User: The target is a DUF1810 domain-containing protein from Prevotellaceae.

Target sequence: MMNNSDKYNLLRFVEAQEAYGIYDIAVSELERGRKRSHWIWFVFPQMKGLGYSYNSNFYGITCREEAEAYLENKILNERLRKVCRILLEQVRGGRSVHQILGGIDSYKVESCLTLFDAVLPNDIFAECLEVCYQGERDEKSLDMLRS

Starting minibinder: MSVDNLYRIFTIMVKRPHAGSLVPPEQGERILARLRAAPSEEAFNAIARDAFELVRRRQNELGPAAGFTQAERDIVEAILEGLEEEEEERRARQ

Computed backbone of the complex, before any changes:
Amino acid sequence: MMNNSDKYNLLRFVEAQEAYGIYDIAVSELERGRKRSHWIWFVFPQMKGLGYSYNSNFYGITCREEAEAYLENKILNERLRKVCRILLEQVRGGRSVHQILGGIDSYKVESCLTLFDAVLPNDIFAECLEVCYQGERDEKSLDMLRS
Amino acid sequence: MSVDNLYRIFTIMVKRPHAGSLVPPEQGERILARLRAAPSEEAFNAIARDAFELVRRRQNELGPAAGFTQAERDIVEAILEGLEEEEEERRARQ
Repeated sequence: MMNNSDKYNLLRFVEAQEAYGIYDIAVSELERGRKRSHWIWFVFPQMKGLGYSYNSNFYGITCREEAEAYLENKILNERLRKVCRILLEQVRGGRSVHQILGGIDSYKVESCLTLFDAVLPNDIFAECLEVCYQGERDEKSLDMLRS
Repeated sequence: MSVDNLYRIFTIMVKRPHAGSLVPPEQGERILARLRAAPSEEAFNAIARDAFELVRRRQNELGPAAGFTQAERDIVEAILEGLEEEEEERRARQ
């Protein structure tokens, strides 16, 4: 298989997650039930164009094929699934996504889950949407995927 | 971000090889001393905001010569955004 990670520069996510232990900080905060730091773009990527900040755009997923490549990357797939499992555990334990993530980042995670559910249905992303978001999807992300 | 993580990250940034072109060593040590002596989380975060603003300014001035990866630059921006939000939320409570 040719190096798909080079085509989309998926390394940008691995580097951001590893620098200064950012992924470990994200895991720790989610395990404690409250996001306190700005790491959402590095860990729960969404479609490019939904946000206006530099990080929202640079760490935005451009197309279905990039999201597919993201899940084919062993490190990124394992890390995304781990944070999704922690989120599920926190919500099943009684916290709302709003309590865990705050209002803005709750929408970003819904968009992330919608994106990856569209790419890999009937998996943990669908379960997260059902449990954490009452089955609601981000229609803007779905519209972008059809463009 | 916790005060422990902010202190650790700033320490890494100012003590890395060739960090003198980014933040002069005596200035870095003075900032670290102020962080250690901060009497509260609020005071700590104010000093940290000034410290990471200095890092961002120096990264912009030096560009690639600062020796920071794209990821490291993006993390400085994320740290500053978080500190700004905490200050705004604190002011809203008062």

Model: All structures and binding changes discussed here are a model's predictions, not experimental observations.

User: The first candidate is Phe68Tyr + Ile75Met. Binder Phe68 grazes target Tyr20, while Ile75 sits against target Ala19, Tyr20, Ile22 and Phe42. What happens?

Model: The pair is predicted to impair binding severely. Tyr68 still only grazes the target, Met75 misses target Ala19, and binder Ala71 and Ala78 lose some packing. Flexible methionine may fit this hydrophobic patch less well than a branched side chain. The start remains the working design.

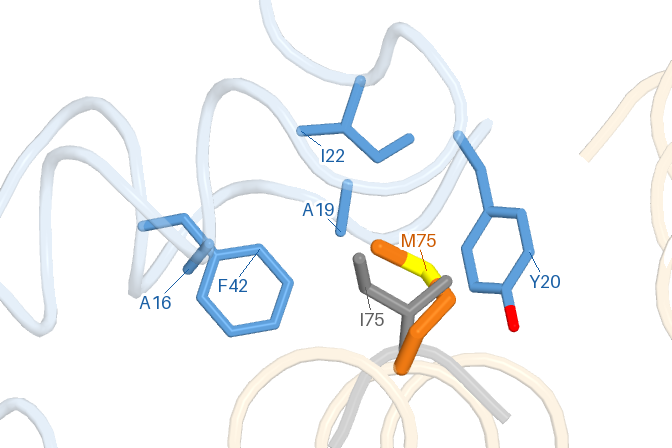
Ile75Met near target Tyr20, Ile22 and Phe42, with the old side chain gray, the new one orange and target residues blue. In every panel, a dashed line is a polar contact in that particular model; the text goes by what most predictions agree on, which may be fewer bonds.

User: What about Asp74Asn + Glu77Gly? Asp74 touches target Phe42 and hydrogen-bonds with Asn55 and Tyr59; Glu77 brushes that same Asn55.

Model: This ranks higher and becomes the working design. Asn74 keeps both hydrogen bonds but leaves target Phe42, and Gly77 makes no lasting contact. The contacts don't explain the gain, though shedding negative charge beside an aromatic surface may help.

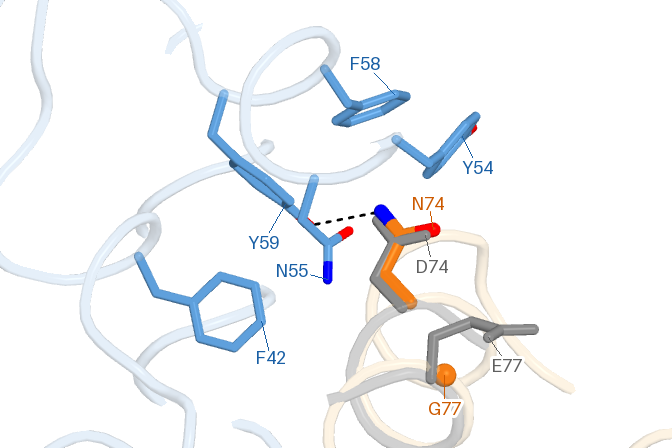
Asp74Asn + Glu77Gly beside target Phe42, Asn55 and Tyr59.

User: Next is Ile9Leu + Glu72Gln + Ile75Val + Glu86Asp. Ile9 and Glu72 touch target Tyr20, Glu72 with a hydrogen bond. Ile75 occupies the hydrophobic patch, and Glu86 has no regular partner.

Model: These are predicted to improve binding, and all four join the working design. The binder shifts: Leu9 moves onto target Ile22 and Ile25, Gln72 touches Tyr20 without the hydrogen bond, Val75 holds Tyr20, Ile22 and Phe42, and Asp86 hydrogen-bonds to His38. Binder Met1 and Arg8 lose contacts, but Asp4 gains a salt bridge to target Arg36, and Asn5 a hydrogen bond to target Glu29. The new seating may matter more than any single mutation.

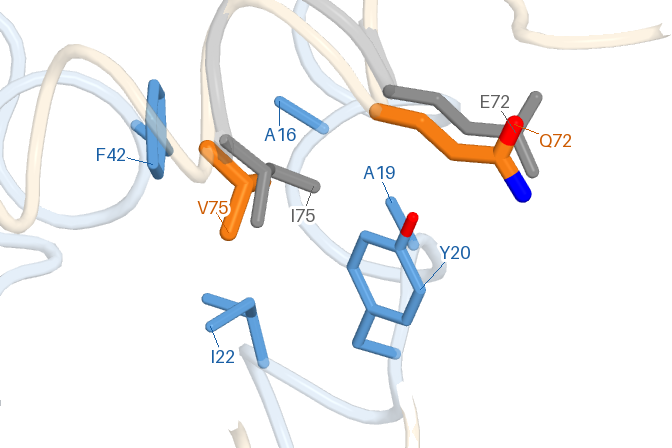
Ile75Val + Glu72Gln near target Tyr20, Ile22 and Phe42.

User: How does Ala78Leu + Arg93Tyr fare? Ala78 rests on target Trp41 and Phe42, while Arg93 makes no persistent contact.

Model: It brings a large predicted loss and is dropped. No reliable binding arrangement emerges. Alanine lets a helix lie close against aromatic rings, so leucine may simply be too big here, although Tyr93 could contribute.

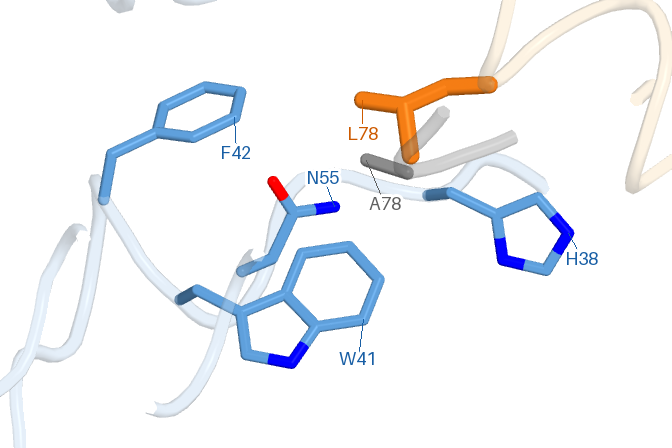
Ala78Leu beside target Trp41 and Phe42.

User: And Leu9His + Val75Met? Leu9 lies against target Ile22 and Ile25, and Val75 against target Tyr20, Ile22 and Phe42.

Model: It ranks far below the working design. Met75 keeps valine's partners, but His9 disengages and binder Asp4 loses its salt bridge. Polar histidine is probably a poor match for two isoleucines, and methionine again appears in a weaker prediction.

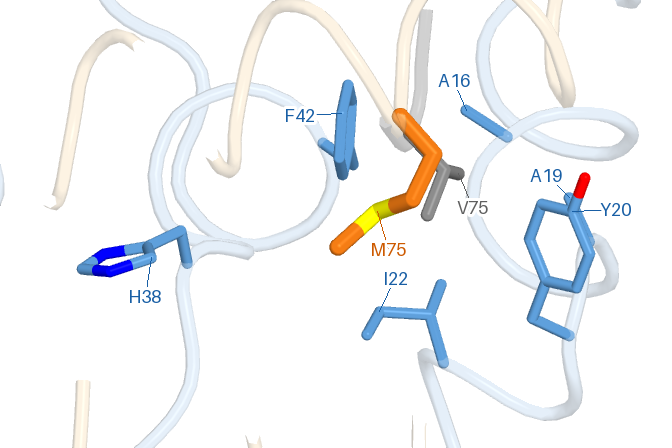
Val75Met among target Tyr20, Ile22 and Phe42.

User: Consider Asp4Tyr + Ile79His. Asp4 forms the salt bridge with target Arg36, and Ile79 only skims target His38.

Model: This is predicted to destabilize the complex, so neither stays. His79 touches target Ser37 and His38, hydrogen-bonding to the latter's backbone. However, Tyr4 finds no partner, and binder Leu6 and Phe44 leave target Arg36. The lost contacts around that arginine probably outweigh the new ones.

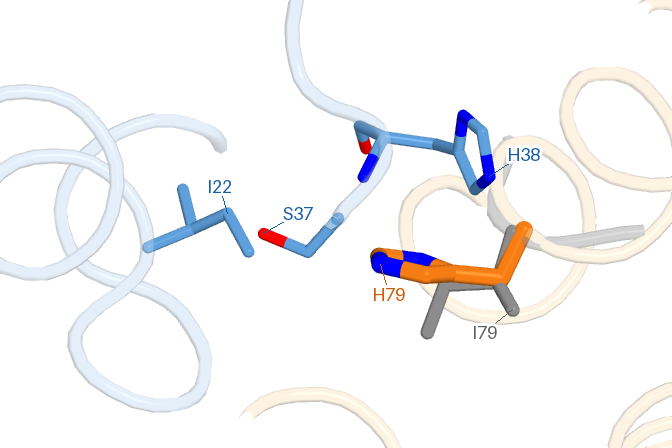
Ile79His next to target Ser37 and His38.

User: What of Gln70Pro + Gln72Asp + Asn74Ala + Gly82Tyr? On the target, Gln70 hydrogen-bonds to Tyr54, Gln72 touches Tyr20, Asn74 hydrogen-bonds with Asn55 and Tyr59, and Gly82 lies near His38 and Trp41.

Model: The predicted loss is large, and the set is discarded. Pro70 meets target Phe58, Asp72 hydrogen-bonds to Tyr20, Ala74 touches Phe42 and Tyr59, and Tyr82 reaches His38. The hydrogen bonds to target Tyr54 and Tyr59 disappear, and the binder shifts, giving up its Asp4 and Asn5 links to target Arg36 and Glu29. Those polar losses may outweigh the added packing.

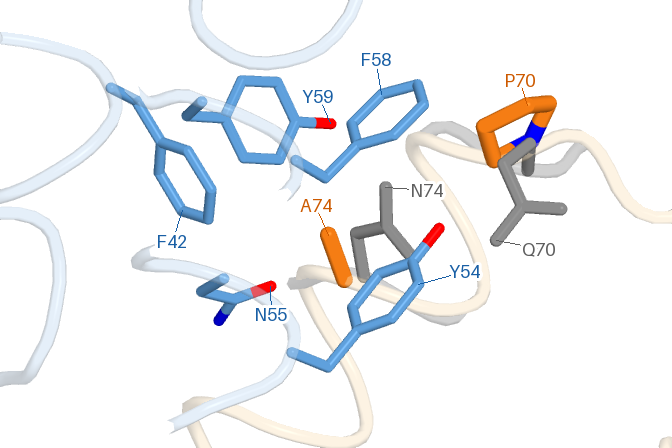
Asn74Ala + Gln70Pro near target Tyr54, Phe58 and Tyr59.

User: Now Leu9Tyr + Ile12Phe + Phe44Glu + Asn74His. Leu9 contacts the target's two isoleucines, Ile12 its Tyr20, Phe44 its Arg36, and Asn74 its Asn55 and Tyr59.

Model: The working design stays, as this ranks much lower. Glu44 gains a salt bridge to target Arg36, and His74 hydrogen-bonds to target Tyr54 and Tyr59. Yet Tyr9 and Phe12 both lose touch, and binder Leu6 and Asn45 leave that arginine. Aromatic bulk may keep the first helix from seating.

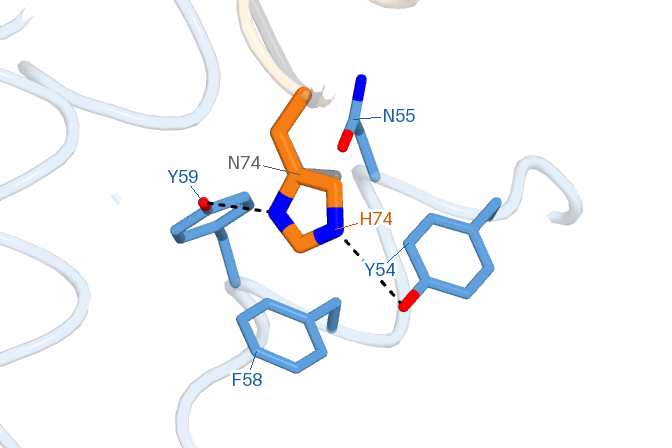
Asn74His among target Tyr54, Phe58 and Tyr59.

User: What does Met13Leu + Asn74Ile do? Met13 leans on target Tyr20, and Asn74 has its hydrogen bonds with target Asn55 and Tyr59.

Model: It is predicted to impair binding greatly and is set aside. Leu13 makes no stable contact, while Ile74 turns to target Glu15, Ala16, Ala19 and Phe42. Binder Asp4 and Asn5 lose their polar links too. Hydrophobic packing seems a poor substitute for asparagine's hydrogen bonds, though the shorter reach of Leu13 may share the blame.

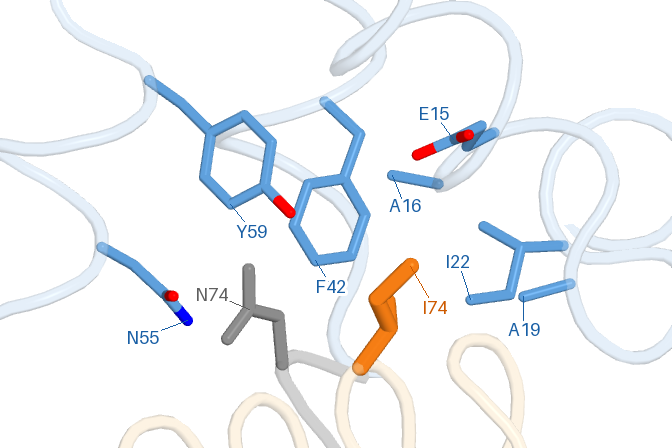
Asn74Ile near target Glu15, Ala16, Ala19 and Phe42.

User: Take Glu41Asp + Gln59Asn + Val75Arg + Arg93Gln. Glu41 forms salt bridges with target Arg34 and Arg36, Gln59 hydrogen-bonds to target Tyr20, Val75 fills the hydrophobic patch, and Arg93 is free.

Model: This ranks far lower and is not kept. Its placement on the target is uncertain, so reasons are tentative. Arg75 would put a long, charged side chain in a greasy site, while shorter Asp41 and Asn59 may fall short of their partners.

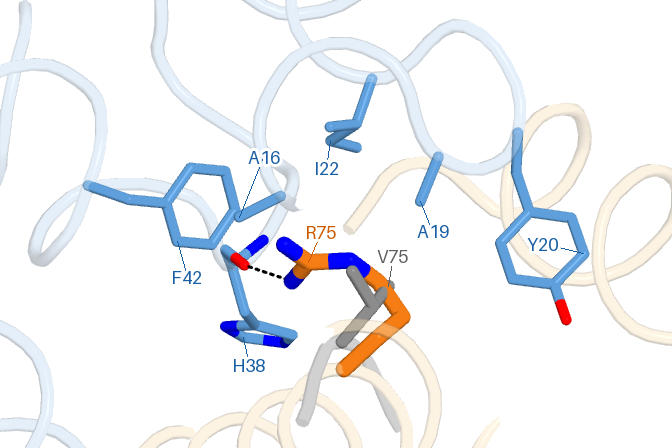
Val75Arg beside target Tyr20, Ile22 and Phe42.

User: How about Gln70Leu + Ala71Leu? Gln70 hydrogen-bonds to target Tyr54, and Ala71 touches target Glu15.

Model: Predicted binding is essentially unchanged, so the working design stands. Leu70 lies against target Tyr54 and Phe58, and Leu71 against target Glu15, Ala16 and Ala19. Binder Gln59 and Gln72 lose their contacts with target Tyr20, and Leu9 leaves target Ile22. There appears to be room for leucines, but gains and losses seem to cancel.

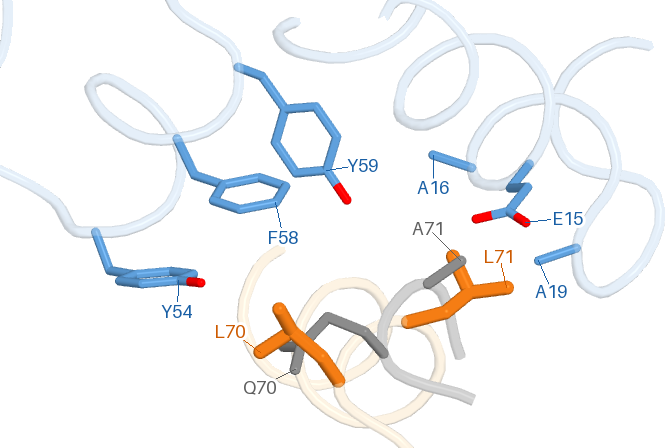
Ala71Leu + Gln70Leu near target Glu15, Ala16, Tyr54 and Phe58.

User: Then Leu9Phe + Glu41Phe + Glu81Arg + Glu88Val? On the target, Leu9 meets Ile22 and Ile25, Glu41 pairs with both arginines, Glu81 touches Trp41 and hydrogen-bonds to Ser53, and Glu88 grazes Ile104.

Model: That gives a steep predicted loss, with no dependable model of the complex, and is dropped. Phe41 cannot form salt bridges, Arg81 reverses a charge, and Phe9 puts another ring where leucine fits. Any of these could be responsible.

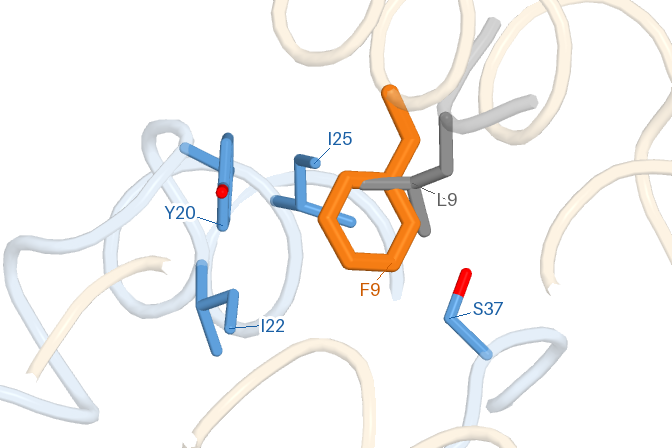
Leu9Phe near target Tyr20, Ile22 and Ile25.

User: What follows from Phe44Leu + Gly77Arg? Phe44 lies against target Arg36, and Gly77 hardly reaches target Asn55.

Model: The pair ranks lower and is left out. Arg77 reaches target Tyr54, but Leu44 loses contact and binder Asp4 loses its salt bridge. An aromatic ring can interact favorably with arginine's flat, charged end, which leucine may be unable to replace.

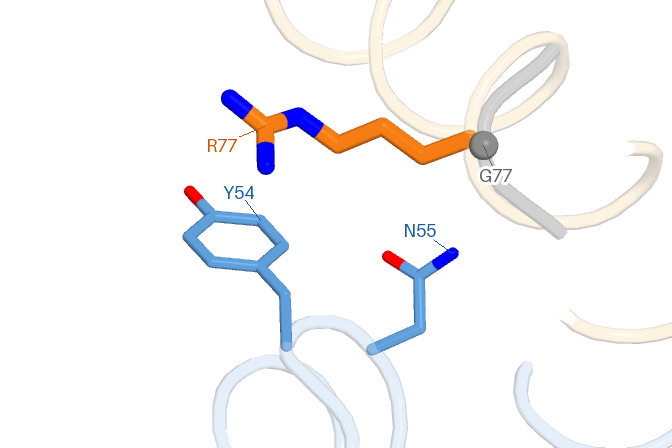
Gly77Arg beside target Tyr54 and Asn55.

User: And Glu41Asp + Val75Tyr + Gly77Gln + Gly82Ser? Glu41 binds the target's arginines, Val75 its hydrophobic patch, and the glycines just skim its Asn55, His38 and Trp41.

Model: These are predicted to destabilize the complex markedly, so none is adopted. Tyr75 keeps valine's partners, Gln77 touches target Tyr54, and Ser82 hydrogen-bonds to target His38. Asp41 loses both salt bridges despite keeping its charge, suggesting that length matters, and binder Asp4 also leaves target Arg36. Bulky Tyr75 may hold the binder out of position.

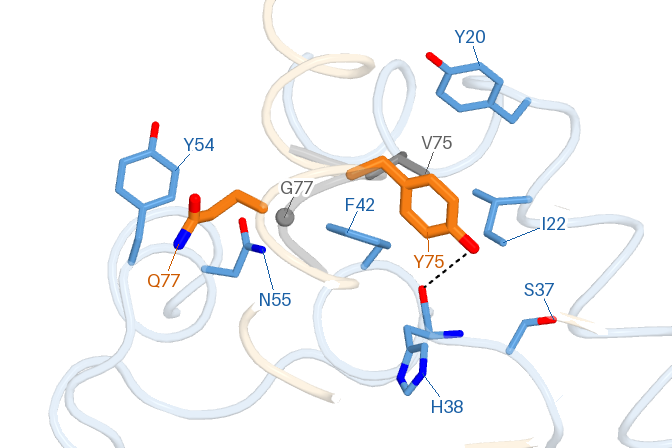
Val75Tyr + Gly77Gln near target Tyr20, Ile22, Phe42 and Tyr54.

User: Consider Asn74Val + Gly82Ser + Glu85Asn + Glu88Phe. Asn74 hydrogen-bonds with target Asn55 and Tyr59, and Gly82 is near target His38. Glu85 forms a salt bridge with target Lys108, close to Asp105, and both glutamates border target Ile104.

Model: It ranks much lower, leaving the working design intact. With no convincing placement, the cause is unclear, but Val74 has no side-chain hydrogen bond to offer and Asn85 cannot make the salt bridge.

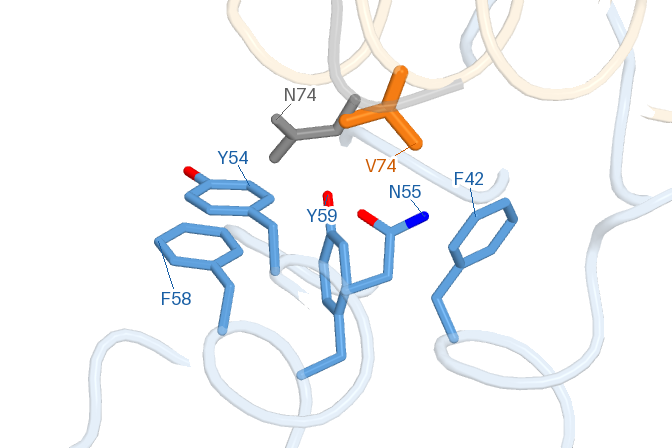
Asn74Val near target Phe42, Asn55 and Tyr59.

User: What about Met13Trp + Glu41Val + Ala78Thr + Glu81Ser? On the target, Met13 touches Tyr20, Glu41 the arginines, Ala78 Trp41 and Phe42, and Glu81 Trp41 and Ser53.

Model: A large predicted loss rules this out, and the binder cannot be placed reliably. Val41 removes the charge facing the arginines, Ser81 shortens a contacting side chain, and Trp13 and Thr78 may crowd the target's aromatic rings. Their effects cannot be separated.

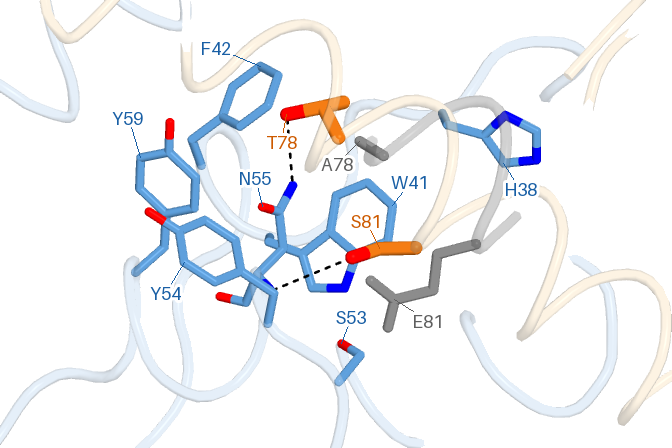
Ala78Thr + Glu81Ser near target Trp41, Phe42 and Ser53.

User: Which design is best overall, and what does this target want?

Model: The third candidate ranks highest, with a confidently predicted interface. It differs from the start by Ile9Leu + Glu72Gln + Asp74Asn + Ile75Val + Glu77Gly + Glu86Asp.

Final sequence: MSVDNLYRLFTIMVKRPHAGSLVPPEQGERILARLRAAPSEEAFNAIARDAFELVRRRQNELGPAAGFTQAQRNVVGAILEGLEEDEEERRARQ

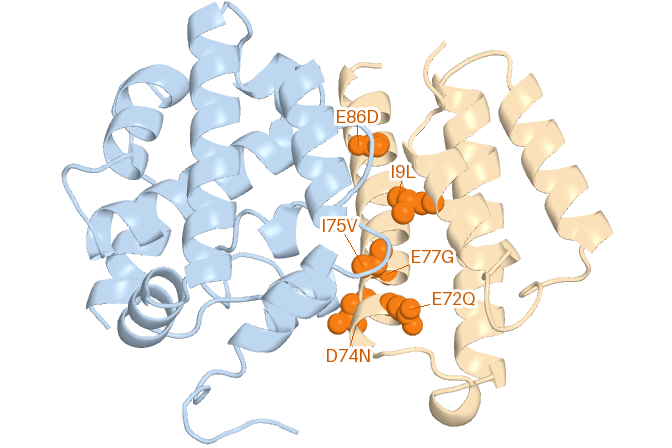
The whole final complex, with the target pale blue, the binder pale orange and side chains that differ from the start as orange spheres.

The predictions favor aliphatic side chains on the target's hydrophobic face: binder Leu9 against Ile22 and Ile25, Ile12 and Met13 against Tyr20, Val75 between Tyr20, Ile22 and Phe42, and small Ala78 against Trp41 and Phe42.

Around that core, they favor binder Asp4, a full-length Glu41 and aromatic Phe44 at target Arg36, with Glu41 also reaching target Arg34. Neutral, polar Asn74 suits target Asn55 and Tyr59. Binder Glu81, Glu85 and Asp86 add polar links to target Ser53, Lys108 and His38, respectively.

They disfavor rings at binder position 9, long or bulky residues at 75, enlarging 78, replacing Asn74 with a hydrophobic residue, and disturbing the contacts around target Arg36. Positions 70 and 71 tolerate leucines without a predicted gain. Because every candidate combines mutations, each of these preferences is an inference.